# Mutations in a minibinder against a Psychromonas YecA family protein

An arginine stands out at one end of the binding site on this YecA family protein from Psychromonas, ringed in the modelled complex by acidic side chains of a 70-residue, three-helix minibinder. No affinity experiment underlies what follows: structures and outcomes alike are predictions.

Target sequence: MKNYQDLQKLYNWSEISESCVDIDFAYAFICAMASSELELEQWMPMLFLSGESCFSNEKLATDFAQVALAIYQQSMHCFQQQLPLSLESDNKQNPQVLKIVDFAQGYLQAVMLIDNMQLGPEGETAINLQQTCLLLLDKLASSETEDAQKLALFEQLPSESDIISLLPTLLSRYGHQCLVGEAAC

Starting binder: MRTFRERIEEFFDGIDDDEFEELIELAEELRDLGRAIKEAEGGSPEEREELIDQFEEYAERLSDLFDRLQ

That arginine, target Arg173, faces binder helix 3. Helix 2 follows the target from Gln149 to Leu166, and helix 1 covers target Met112 and Leu135. Every mutation is in the binder, and residues numbered above 70 belong to the target. Each mutant is made from the running best and compared with it, and only favored mutations are carried forward.

## Ala59Gly

Ala59Gly is strongly disfavored by the calculation. Ala59, in helix 3, rests against target Thr132, whereas glycine offers that residue only a backbone hydrogen bond. New contacts appear elsewhere, but binder Arg2 and Arg7 lose their hold on target Asn116, Met112 and Asp115. Removing the methyl group probably loosens both the packing and the helix.

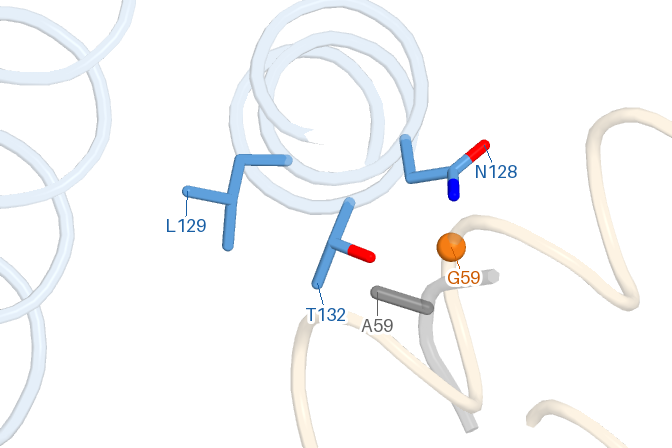
Ala59Gly beside target Asn128, Leu129 and Thr132, with the old side chain in gray, the new residue in orange and target residues in blue. Each close-up shows one of several predicted models, with close polar atoms joined by dashes; a bond that most other predictions lack is treated as absent in the text.

## Arg5Leu and Arg31Tyr

The calculation heavily disfavors Arg5Leu with Arg31Tyr. Arg5, in helix 1, lies near the like charge of target Lys150, while Arg31, in helix 2, hydrogen-bonds to Gln156 and lies along Leu157 and Pro158. The mutant cannot be placed reliably. Losing the Arg31 contacts may outweigh any relief of repulsion, but the effects are not separated.

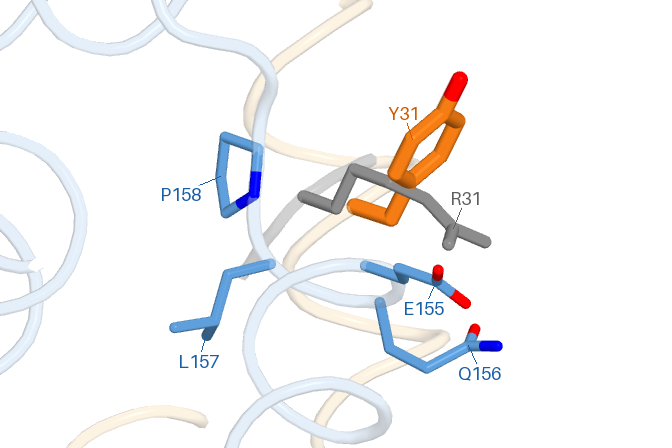
Arg31Tyr with target Glu155, Gln156, Leu157 and Pro158.

## Arg2Glu and Thr3Ser

Arg2Glu with Thr3Ser, in the N-terminal loop, is disfavored by a wide margin. Position 2 keeps its backbone hydrogen bond to target Asn116, and position 3 still grazes Met112. The contacts do not explain the result.

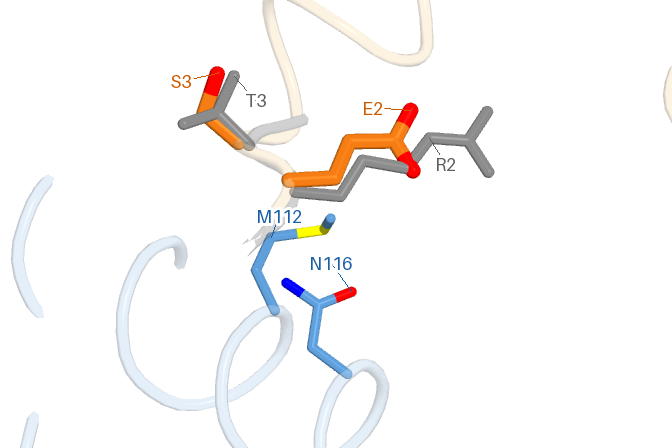
Arg2Glu and Thr3Ser near target Met112 and Asn116.

## Leu30Ile and Ile52Val

Together, Leu30Ile and Ile52Val are strongly disfavored. Ile30, in helix 2, meets target Pro158 more fully than leucine does, but the shorter Val52, in helix 3, keeps Thr169 and no longer reaches Arg173. Binder Glu41 and Phe55 also lose contact with Ser165 and Leu166, respectively, suggesting a looser fit at this end.

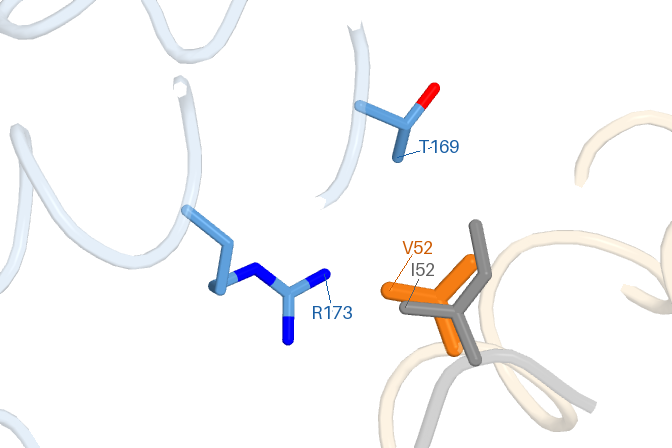
Ile52Val beside target Thr169 and Arg173.

## Arg35Glu

The calculation sharply disfavors Arg35Glu in helix 2. Arg35 forms a salt bridge with target Asp162, and the mutant has no dependable binding geometry. The likely cause is that charge reversal turns an attraction into a repulsion.

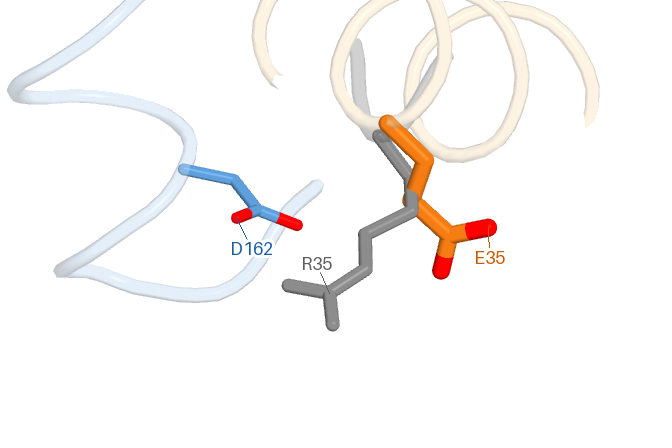
Arg35Glu with target Asp162.

## Leu62Phe

Leu62Phe is favored and becomes the running best. In helix 3, leucine contacts target Thr132 and Leu135, whereas phenylalanine spans Leu135 and Leu153. The larger ring plausibly fills this hydrophobic space better. Binder Ile24 and Leu30 also settle against Leu153 and Pro158, and Arg48 gains a hydrogen bond to the Ser165 backbone, although Lys38 gives up its salt bridge to Asp162.

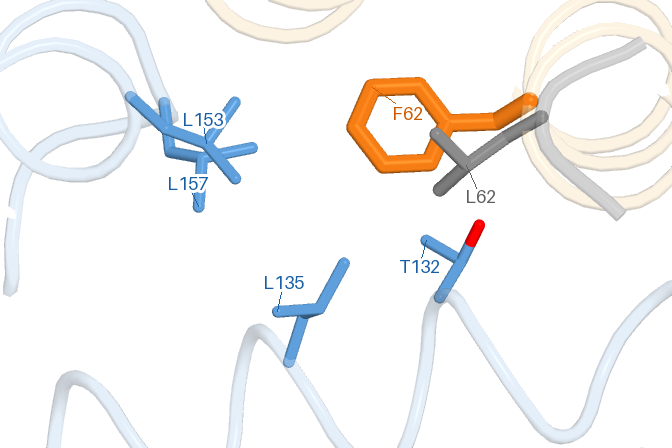
Leu62Phe among target Thr132, Leu135, Leu153 and Leu157.

## Met1Ser and Ile24His

Met1Ser with Ile24His is heavily disfavored. The terminal methionine lies against target Leu113 and Asn116, while serine only brushes Asn116. In helix 2, His24 keeps the isoleucine's contact with Gln156 but loses Leu153. Binder Arg2 also loses its bond to Asn116, and Phe4 leaves Leu108 and Met112, so the N-terminal region appears less well seated.

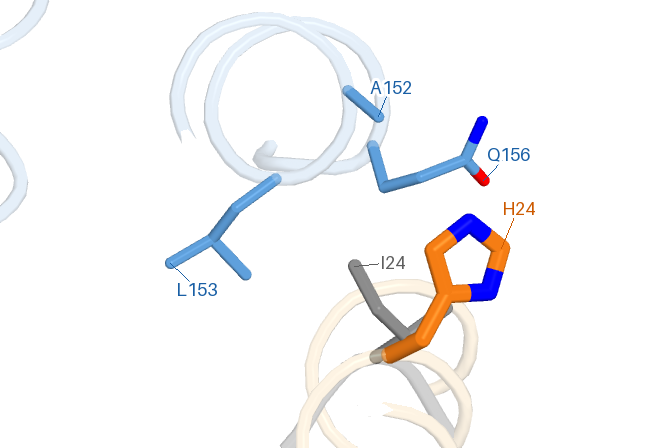
Ile24His beside target Ala152, Leu153 and Gln156.

## Arg48Ala and Glu49Ser

The calculation strongly disfavors Arg48Ala with Glu49Ser in helix 3. The short replacements give up, respectively, a hydrogen bond to the target Ser165 backbone and a salt bridge to Arg173. Binder Lys38 replaces Arg35 as the partner of Asp162, and Glu41 and Ile52 lose contacts. A thinner polar network may account for the result.

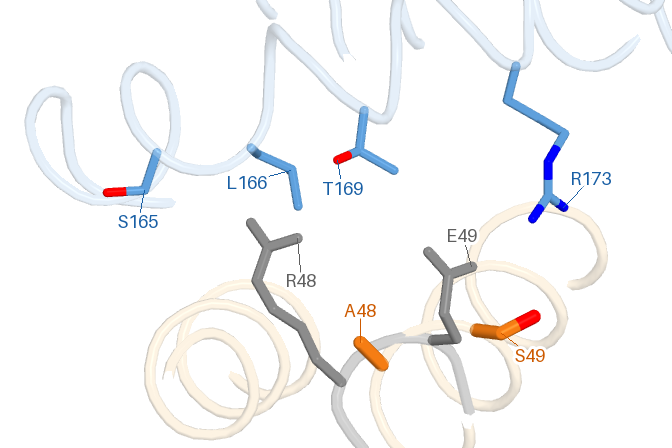
Arg48Ala and Glu49Ser with target Ser165, Leu166, Thr169 and Arg173.

## Lys38Tyr

Lys38Tyr is disfavored by a large margin. This helix 2 lysine hydrogen-bonds to target Ser161 and lies against Ser165; with tyrosine, the binder's placement is uncertain. A rigid, neutral ring may suit this polar patch near Asp162 less well than a flexible cation.

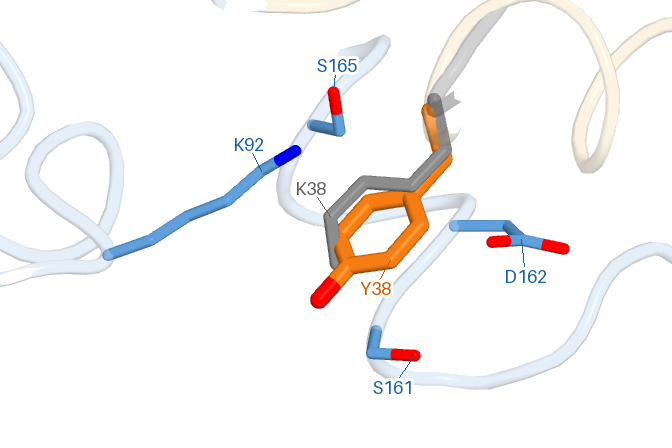
Lys38Tyr near target Lys92, Ser161, Asp162 and Ser165.

## Phe20His and Phe55Ser

The pair Phe20His and Phe55Ser is sharply disfavored. Phe20, in helix 2, covers target Gln149 and Ala152, and Phe55, in helix 3, nestles among Thr132, Leu136, Leu166 and Leu170. No reliable complex emerges, presumably because polar replacements cannot supply the same hydrophobic packing, though either mutation could be responsible.

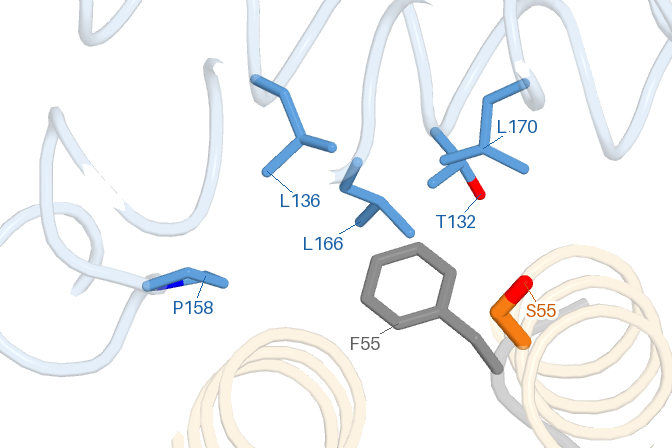
Phe55Ser among target Thr132, Leu136, Pro158, Leu166 and Leu170.

## Ile15Leu

The calculation strongly disfavors Ile15Leu, in the loop between helices 1 and 2. A glancing contact with target Gln149 disappears, and binder Ile52 parts from Leu166. These small changes leave the size of the effect unexplained.

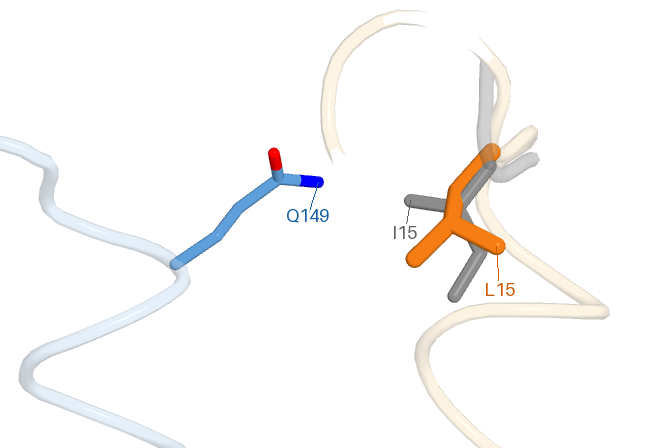
Ile15Leu near target Gln149.

## Arg5Gln and Phe12Leu

The calculation favors Arg5Gln with Phe12Leu, and both helix 1 mutations join Leu62Phe in the running best. Where arginine only skims target Glu144, glutamine hydrogen-bonds to its backbone. Leu12 retains the phenylalanine's contacts with Gln149 and Lys150 but not Leu153. Binder Glu9 gains a hydrogen bond to Thr145 and meets Asp147, despite their like charges. Closer engagement of this target loop may explain the gain, which belongs to the pair.

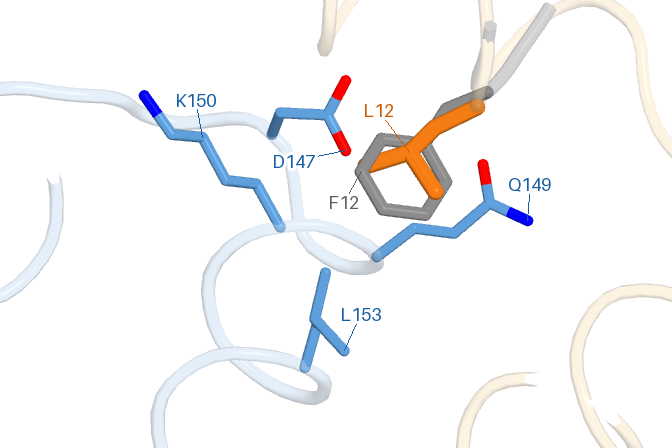
Phe12Leu beside target Asp147, Gln149, Lys150 and Leu153.

## Gly34Asp and Ala59Ile

Gly34Asp with Ala59Ile is heavily disfavored. Gly34, in helix 2, just reaches target Asp162, and Ala59 sits against Thr132. The mutant yields no trustworthy arrangement. Aspartate could repel Asp162, isoleucine could crowd Thr132, or both could contribute.

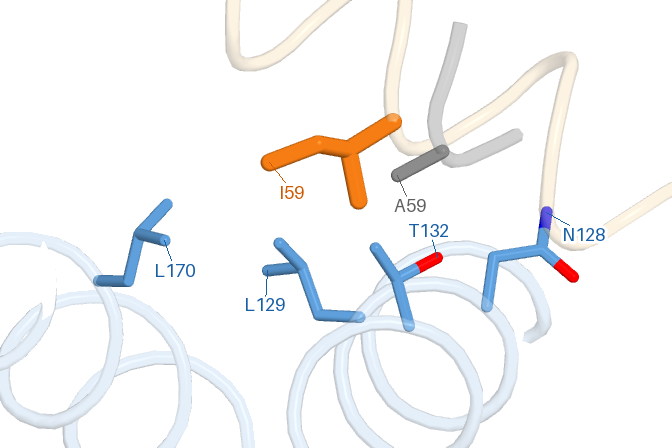
Ala59Ile with target Asn128, Leu129, Thr132 and Leu170.

## Ser63Ile

In helix 3, Ser63Ile is strongly disfavored. Serine contacts target Asn128, whereas isoleucine meets Gln131. The binder's N-terminal region also rearranges, trading contacts with Asn116 and Leu108 for others with Leu134, Asp138 and Phe154. The branched side chain may shift how the binder sits.

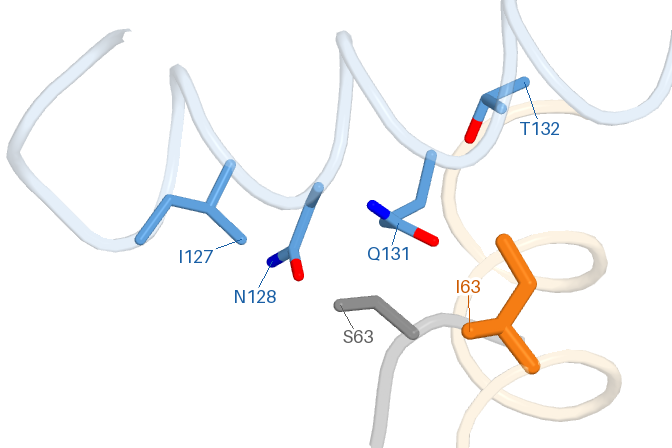
Ser63Ile beside target Ile127, Asn128, Gln131 and Thr132.

## Leu30Gly and Glu60Ala

Leu30Gly with Glu60Ala is roughly neutral in the calculation, so the running best stands. Gly30 largely gives up the leucine's contact with target Pro158. In helix 3, Ala60 keeps Asn128 while removing a negative charge near Glu124. Binder Glu9 and Ala27 lose contacts, and Ala59 gains Leu129. Lost packing and relieved repulsion may offset each other, or both may matter little.

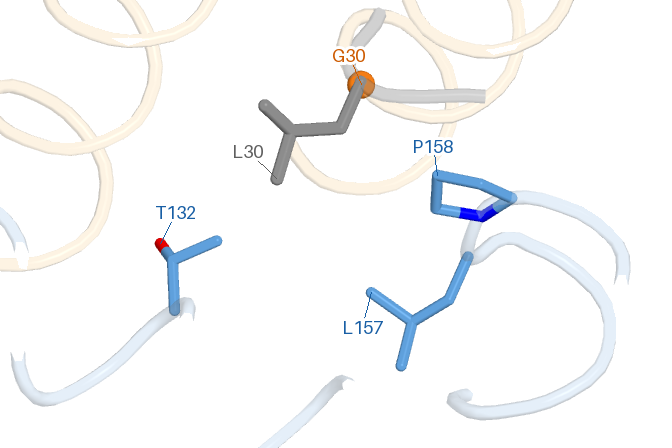
Leu30Gly near target Thr132, Leu157 and Pro158.

## Phe4His and Ala27Ile

The calculation sharply disfavors Phe4His with Ala27Ile. Phe4, in helix 1, occupies a mostly hydrophobic pocket of target Leu108, Met112, Leu134, Leu135 and Asp138, while Ala27, in helix 2, fits against Gln156 and Leu157. The mutant's position is unresolved. Histidine may be too polar for the pocket, or isoleucine too large for the alanine's space.

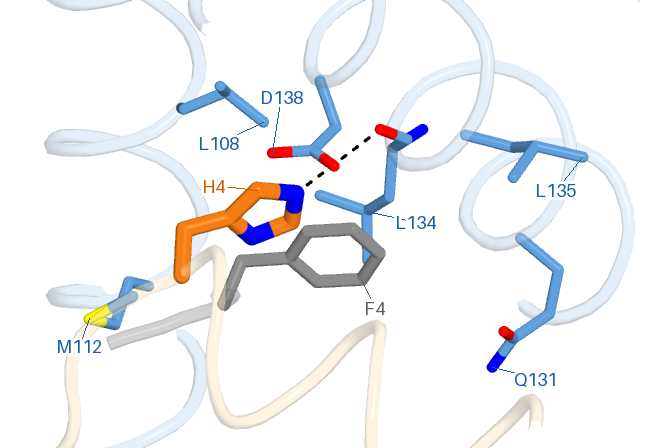
Phe4His among target Leu108, Met112, Gln131, Leu134, Leu135 and Asp138.

## Ile24His

Alone, Ile24His is neither clearly favored nor disfavored, and it is not retained. Histidine again keeps target Gln156 and loses Leu153, which binder Phe20 now picks up. This points to Met1Ser as the costly member of the earlier pair, although the running best has since changed.

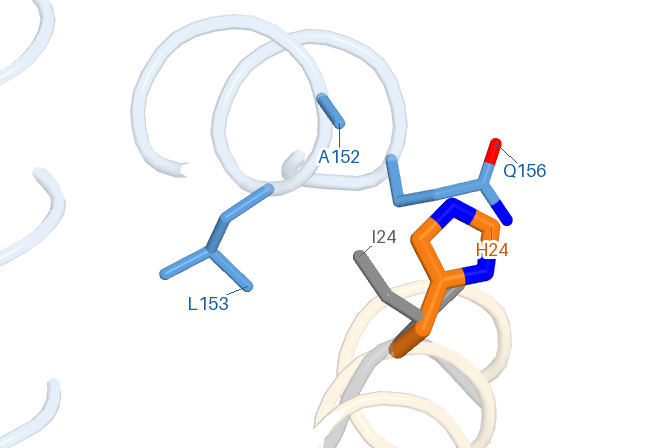
Ile24His with target Ala152, Leu153 and Gln156.

## Ala27Val and Phe55Asp

Ala27Val with Phe55Asp is disfavored by a wide margin, and the binder cannot be positioned with confidence. Valine adds bulk where alanine meets target Gln156 and Leu157, and aspartate would put a charge among the leucines that surround Phe55. Burying that charge is a plausible cost, but it is not tested alone.

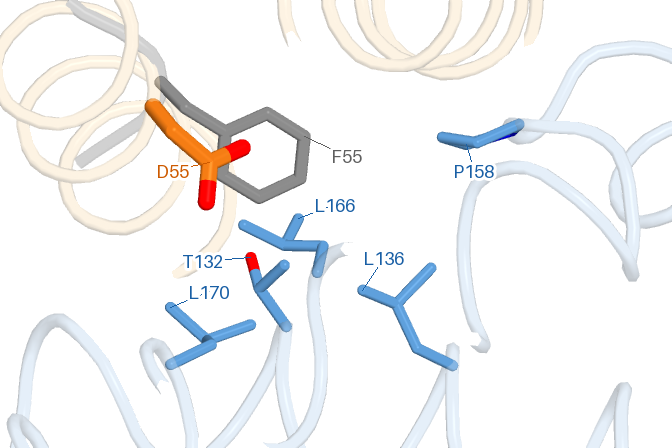
Phe55Asp, laid onto the earlier design's pose, with target Thr132, Leu136, Pro158, Leu166 and Leu170.

## The design with Arg5Gln, Phe12Leu and Leu62Phe

The overall best carries Arg5Gln, Phe12Leu and Leu62Phe. The calculation strongly favors it over the starting binder and predicts its interface with confidence.

Final binder: MRTFQERIEEFLDGIDDDEFEELIELAEELRDLGRAIKEAEGGSPEEREELIDQFEEYAERFSDLFDRLQ

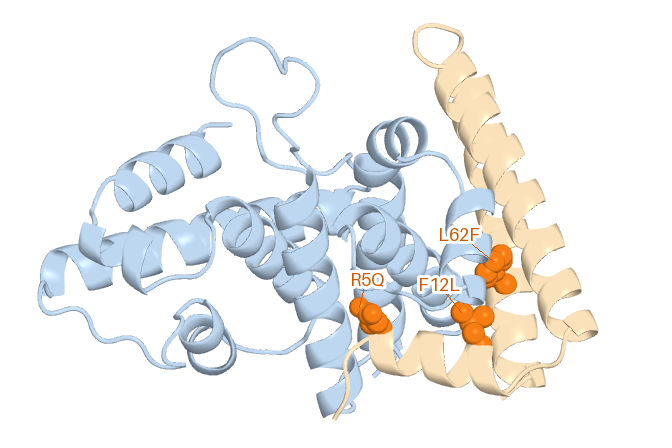
The final complex, with the target in pale blue, the binder in pale orange and the side chains from Arg5Gln, Phe12Leu and Leu62Phe as orange spheres.

## What the predictions favor against this target

The predictions favor large hydrophobic side chains on the target's leucine-rich surfaces: binder Phe4 by Leu108 and Met112, Phe55 among Leu136, Leu166 and Leu170, and Phe62 on Leu135. Only position 62 is tested alone; support for the other two comes from contacts and double mutants. Gln5 and Leu12 are favored together beside the target stretch from Glu144 to Lys150.

Around this core, the predictions favor complementary polar groups. Binder Arg35 and Lys38 face target Asp162, Arg48 bonds to the Ser165 backbone, and Glu49, Asp53 and Glu56 pair with Arg173, with Ile52 packed alongside. Small residues appear to suit the close approaches: alanine at 59, serine at 63 and, less certainly, alanine at 27. Positions 24, 30 and 60 tolerate some change.

The changes to avoid, by these predictions, are an acid at 35, tyrosine at 38, glycine at 59, isoleucine at 63 and probably polar residues at 4 or 55. The binder's first three residues and Ile15 are also best left as they are, despite their modest contacts with the target.